The target is the damage-inducible protein DinB from Flavobacteriaceae: MKIQDYLIPQLQQEVALTEKFLRRIPEDKLDWKPHKKSMTIRQLANHLAEIPSWITGTMKAGMMDVKGYKPNDHASVDEIIRELKKNAADAEESLEKPDDEFERMWKMTNDGEIIFEMPKFNVLQSMVMNQFPHHRAQLGVYFRLLDISVPATYGPSADENE

The starting design is a 75-residue minibinder: SADEREQQRLLDEYAERIAAAETLDEASQLLIELARKVREVARQSPERGDPGFQAFTPSILIQGDAHFFDWFTRQ

Predicted complex (target, then binder):
């Protein structure tokens, strides 16, 4: 099995699950958070929508300088979902690579200073793909606290069997 | 092993310090320092030729990188 043939369906599943969650967000709750140290729903939703762009950033070049990086801060649920889908399409295309591309080294720099360096596959598996279930589960807890129905994901939820 | 435990101790300490960082420069320097210290433990270890230890060191470094990335994406 080629690496792209594993990763592309995985990304498609994660994006579909993430879209289901984002569509449940009430517009008037976007600035809500459960604790002063927590992200707001807006921050968490924007973060989820941004994850596929990190796939593209890993695959399209051998490095990325992150000096001055600023997270997305789209205002509405519709804008966030549109961003997720755009980023997902770009990411899916970026993953159409031979296996040896995933073995190539990638580095993150801050103003030219290397922060870390590892194979592209490791970046995708250890740092990027894991962000989806991690933050989506946080959003699921937020939904429970707000009495919003939690979608089924890798199995049923208390609210859904699919 | 004692050297694997020391590498784990370094990871645990620096993960906490990275989580508390207030700037990109601070978080970046903490990760770079962690990597340097973990590699020094590996370089000086009598276990450095052992395949299990050779696999353990990259695992620690990857975990440090993941802690930094998690911090970075929340800024």
């Amino acid at each position: 099995m080629k690496i792209q043939d594993y990763l592309i369906p995985q990304l498609q599943q994660e994006v579909a699950l993430t879209e289901k969650f984002l569509r449940r967000i009430p517009e008037d709750k976007l600035d809500w958070k459960p604790h002063k140290k927590s992200m707001t729903i807006r921050q968490l939703a924007n973060h989820l929508a941004e994850i596929p762009s990190w796939i593209t950033g890993t695959m399209k070049a051998g490095m990325m300088d992150v000096k001055g990086y600023k997270p997305n801060d789209h205002a509405s649920v519709d804008e966030i979902i549109r961003e997720l889908k755009k980023n997902a399409a770009d990411a899916e295309e970026s993953l159409e690579k031979p296996d040896d591309e995933f073995e190539r080294m990638w580095k993150m720099t801050n103003d030219g200073e290397i922060i870390f360096e590892m194979p592209k596959f490791n970046v995708l598996q250890s740092m990027v793909m894991n962000q989806f279930p991690h933050h989506r589960a946080q959003l699921g807890v937020y939904f429970r606290l707000l009495d919003i129905s939690v979608p089924a994901t890798y199995g049923p939820s208390a609210d859904e069997n699919e | 092993s004692a050297d694997e435990r020391e590498q784990q101790r370094l990871l645990d300490e620096y993960a906490e310090r990275i989580a508390a960082a207030e700037t990109l420069d601070e978080a970046s320097q903490l990760l770079i320092e962690l990597a340097r210290k973990v590699r020094e433990v590996a370089r000086q270890s009598p276990e450095r030729g052992d395949p299990g230890f050779q696999a353990f060191t990259p695992s620690i470094l990857i975990q440090g990188d993941a802690h930094f990335f998690d911090w970075f994406t929340r800024q």

The binder meets DinB with its second and third helices. Helix 2 lies mainly along target strands carrying N110, E113, I115 and F116. Helix 3 covers a largely hydrophobic surface that includes the target's W54, V66, Y69, M108 and M127, and reaches its histidines H47 and H134.

All structures and outcomes here come from a model's predictions, not from experiments. Each mutant makes one swap in the binder and is compared with the incumbent, the best design so far.

D25E lengthens a helix 2 aspartate that hydrogen-bonds to target N110. Predicted affinity falls. The mutant has no reliable pose, but since the charge is unchanged, the extra methylene probably puts the carboxylate out of position.

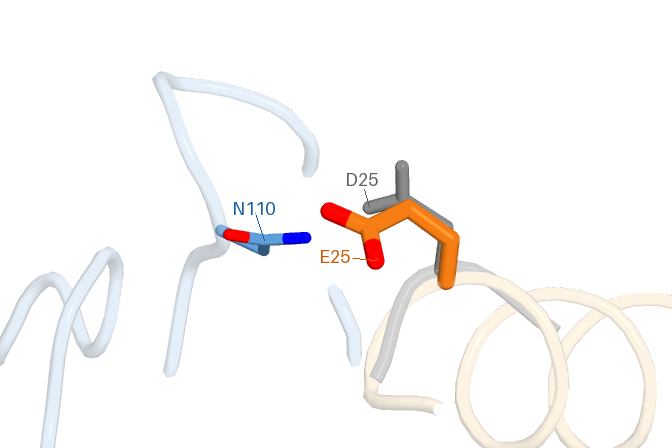
D25E beside target N110, with the old side chain in gray, the new one in orange and the target in blue. The close-ups each come from a single predicted structure, whose polar contacts are dashed; the text follows the consensus of the predictions, so the two can differ.

On helix 3, F72R replaces a phenylalanine resting against the target's W54, V66, Y69 and M108. Computed binding goes down sharply, and the model cannot place the binder with confidence. Burying a charge among these nonpolar side chains is the likely cost.

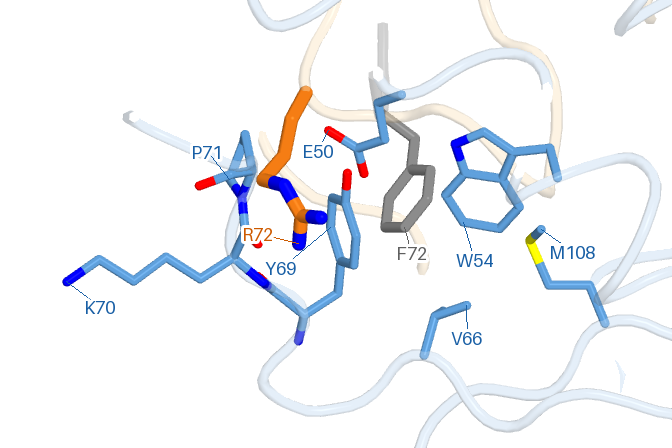
F72R overlaid on the incumbent's pose, among target residues including W54, V66, Y69 and M108.

D25I trades the aspartate bonded to target N110 for a branched hydrocarbon. This is expected to hurt badly. No dependable complex emerges, though an isoleucine side chain cannot hydrogen-bond, which may explain the loss.

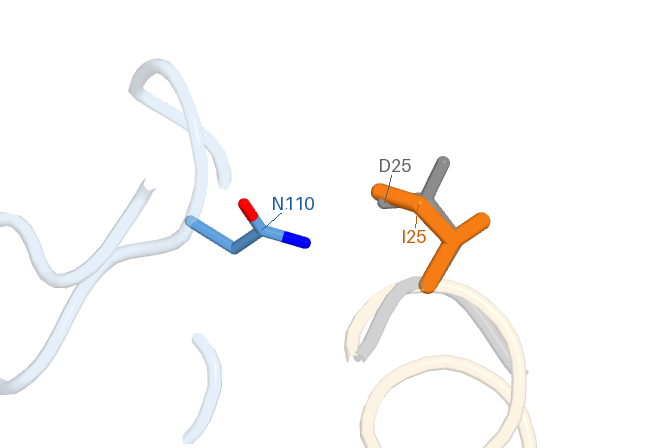
D25I superimposed on the incumbent's pose, next to target N110.

Near the end of helix 3, R74T shortens an arginine that hydrogen-bonds to target H134. Predicted affinity rises, and this mutant becomes the incumbent. T74 settles against the target's M39 and H47, while binder D70 gains a hydrogen bond to target H135. A compact side chain may let this end of the helix seat better.

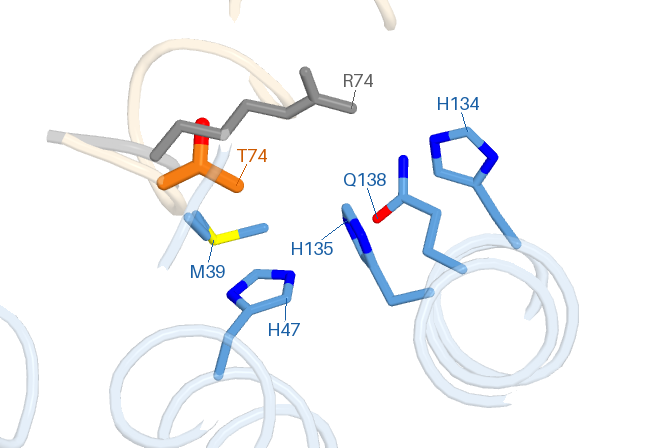
R74T with target M39, H47, H134, H135 and Q138.

F72L puts leucine in place of the ring that touches target W54, V66, Y69 and M108. The predicted effect is positive, so the swap is carried forward. L72 lets go of W54 but keeps the other partners, and binder S28 picks up a hydrogen bond to target N110. Unlike arginine, leucine keeps the patch nonpolar, and its smaller size may allow a useful shift.

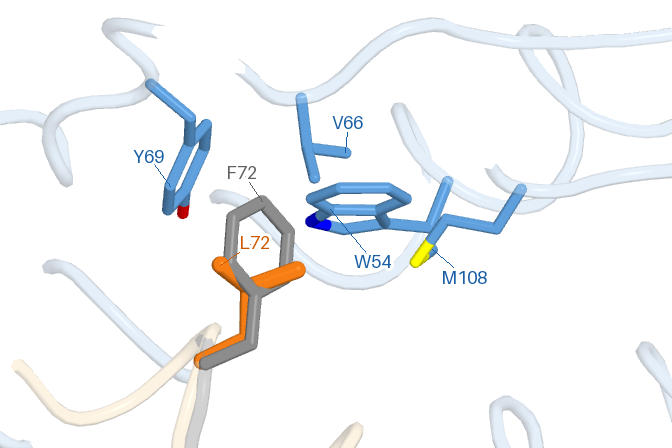
F72L among target W54, V66, Y69 and M108.

D25Y installs an aromatic ring where the aspartate bonds to target N110. Predicted affinity falls steeply, leaving the binding geometry uncertain. Taken with glutamate and isoleucine, tyrosine suggests that this spot needs a side chain both short and polar.

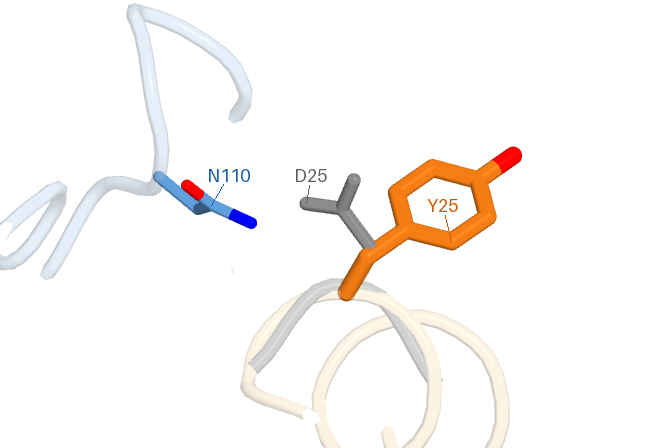
D25Y laid onto the incumbent's pose, beside target N110.

Next door, L24Y enlarges a leucine nestled against target V66 and N110. The predicted effect is strongly negative. There is no trustworthy pose to inspect, but the rigid ring may be too big for the space.

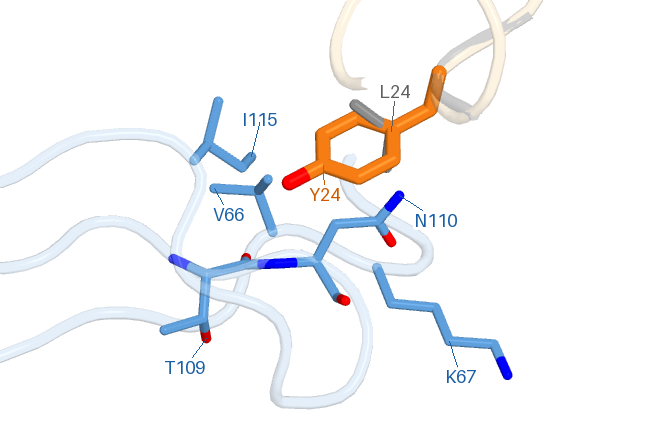
L24Y overlaid on the incumbent's pose, with target V66, K67, T109, N110 and I115.

Q29R brings a positive charge to a helix 2 position that hydrogen-bonds to target E113. Computed binding stays about level, and the incumbent stands. R29 makes no lasting contact despite the nearby opposite charge, so the original bond probably contributes little.

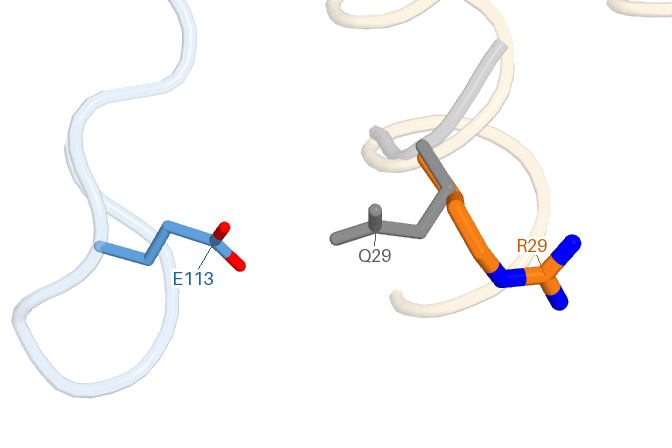
Q29R near target E113.

On helix 3, D70T replaces the aspartate bonded to target H135. The predicted effect is neutral, and D70 stays. Threonine hydrogen-bonds to target Q131 instead, plausibly an even trade.

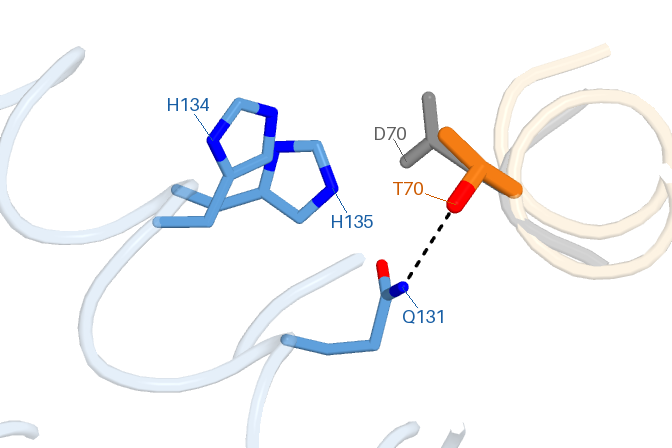
D70T with target Q131, H134 and H135.

L31E puts an acid on helix 2 where leucine leans on target I115 and F116. Computed binding goes down a long way, with no convincing placement of the binder. A carboxylate would have to shed water here, and these side chains offer no polar partner in return.

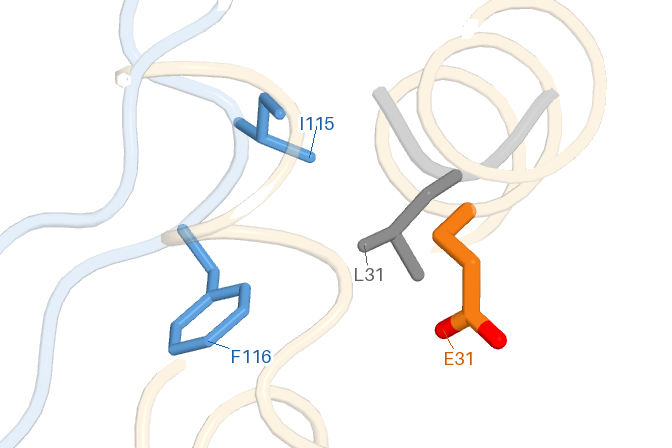
L31E superimposed on the incumbent's pose, against target I115 and F116.

L31K gives the same leucine position, facing target I115 and F116, a positive charge. It too is expected to hurt severely, and the pose is again unresolved. Since both charges fare poorly, the patch most likely needs a nonpolar partner.

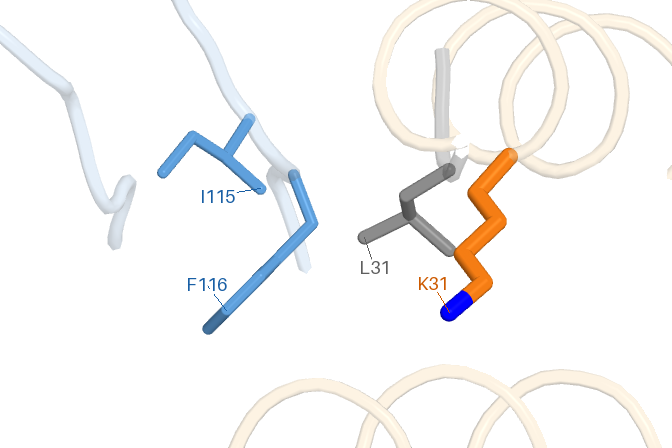
L31K beside target I115 and F116.

D70S substitutes serine for the aspartate that bonds to target H135. Predicted affinity hardly moves, so the incumbent remains. S70 has no consistent target partner, which suggests that a hydrogen bond from this position is dispensable.

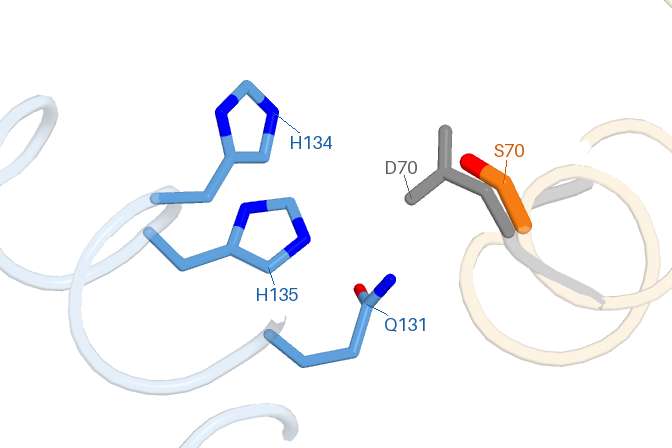
D70S near target Q131, H134 and H135.

A66Y adds a large ring to helix 3, where alanine just grazes target S126 and M127. The predicted effect is large and negative. The model settles on no clear complex; perhaps alanine fits a gap too narrow for tyrosine.

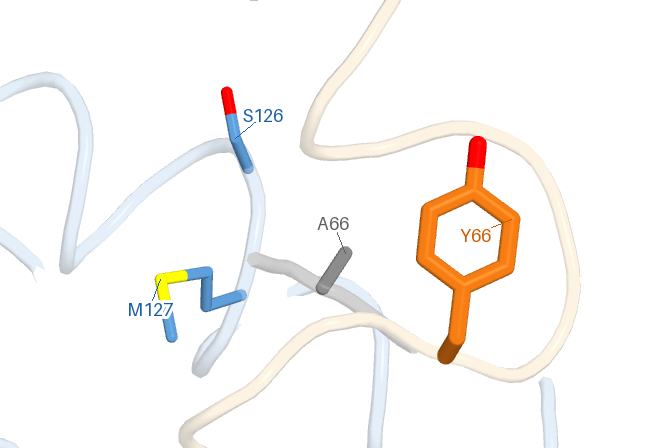
A66Y laid onto the incumbent's pose, with target S126 and M127.

S28T adds a methyl group to a helix 2 serine that bonds to target N110 and touches I115. Computed binding is essentially unchanged, and serine stays. T28 keeps the hydrogen bond but not the packing, while binder L31 loses contact with target F116 and binder I32 with target I115. The contacts don't explain why these losses cost so little.

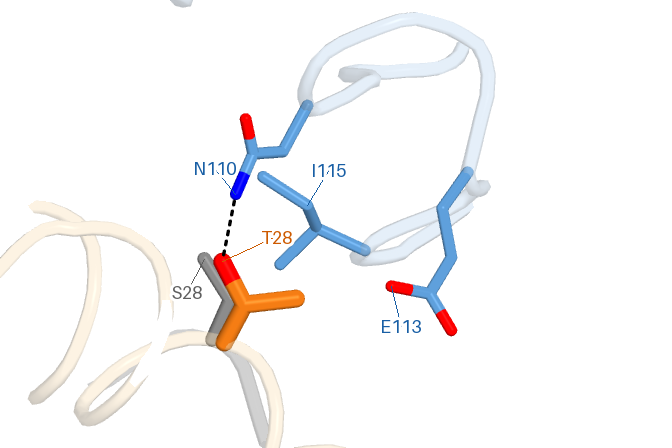
S28T with target N110, E113 and I115.

L72M offers a longer, more flexible chain in place of the leucine lying against target V66, Y69 and M108. Predicted affinity holds steady, and leucine is retained. Methionine keeps those partners and reaches target W54, as phenylalanine did. Being nonpolar without a bulky ring seems to matter more here than touching W54.

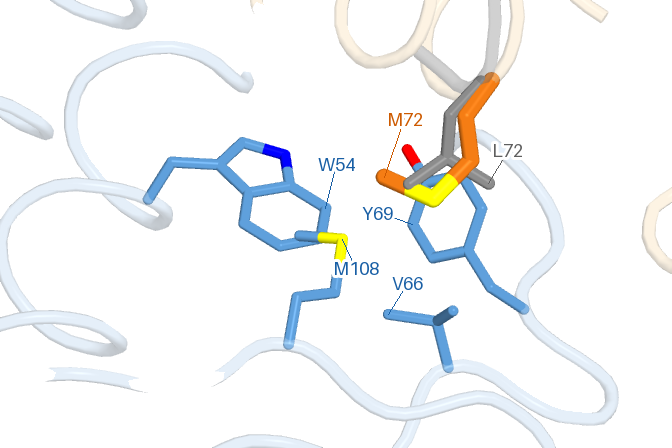
L72M among target W54, V66, Y69 and M108.

D65A trims a helix 3 aspartate pressed against target F116 and M118. The swap is expected to help, and it joins the incumbent. A65 contacts target F116 and M127, and binder I62 now meets target M118. Removing a charge from hydrophobic surroundings probably lets the surfaces close together.

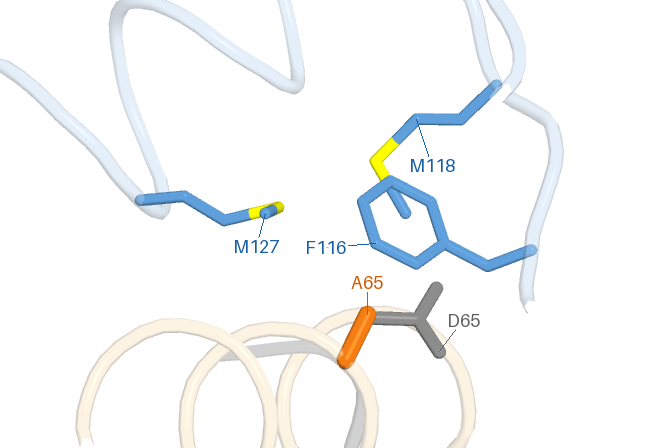
D65A with target F116, M118 and M127.

A35Q extends a helix 2 alanine that has no stable contact with the target. Computed binding goes up, making this mutant the incumbent. Q35 hydrogen-bonds to the backbone of target I115. Elsewhere, binder F68 gains contact with target F116, while binder S28 loses its bond to target N110. Glutamine appears long enough to reach a polar backbone group on the strand, which alanine cannot do.

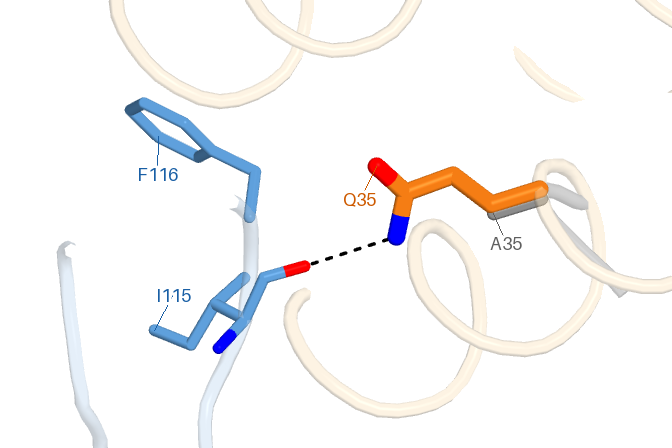
A35Q beside target I115 and F116.

The best design overall is A35Q/D65A/F72L/R74T, with a confidently modelled interface and predicted binding far better than the start: SADEREQQRLLDEYAERIAAAETLDEASQLLIELQRKVREVARQSPERGDPGFQAFTPSILIQGAAHFFDWLTTQ

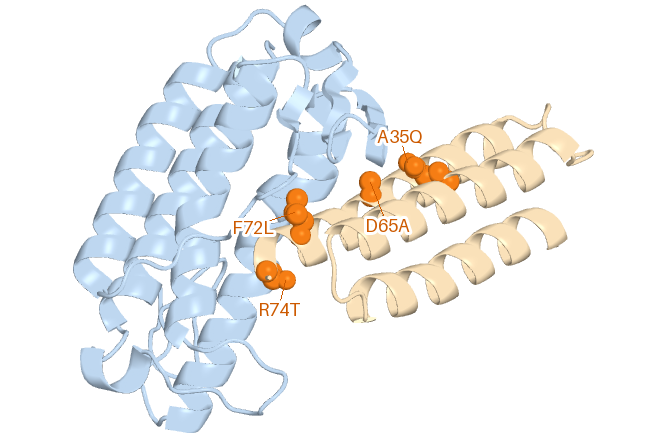
The final complex, with the target in pale blue, the binder in pale orange and the side chains that differ from the start as orange spheres.

For this target, the predictions favor a hydrophobic core with well-placed hydrogen bonds around it. On binder helix 2, that means leucine at 24 against target V66, a nonpolar residue at 31 against target I115 and F116, the short aspartate at 25 for target N110, and glutamine at 35 to reach the strand backbone.

On helix 3, they favor small, uncharged residues at 65 and 66, leucine or methionine at 72, and a compact threonine at 74 beside target M39 and H47. Binder F68 and F69 also sit in the modelled core, though no mutant tests them. Positions 28, 29 and 70 tolerate the polar alternatives tried.

The predictions argue against charge at binder positions 31, 65 and 72, against large rings at 24 and 66, and against a longer or nonpolar replacement for D25.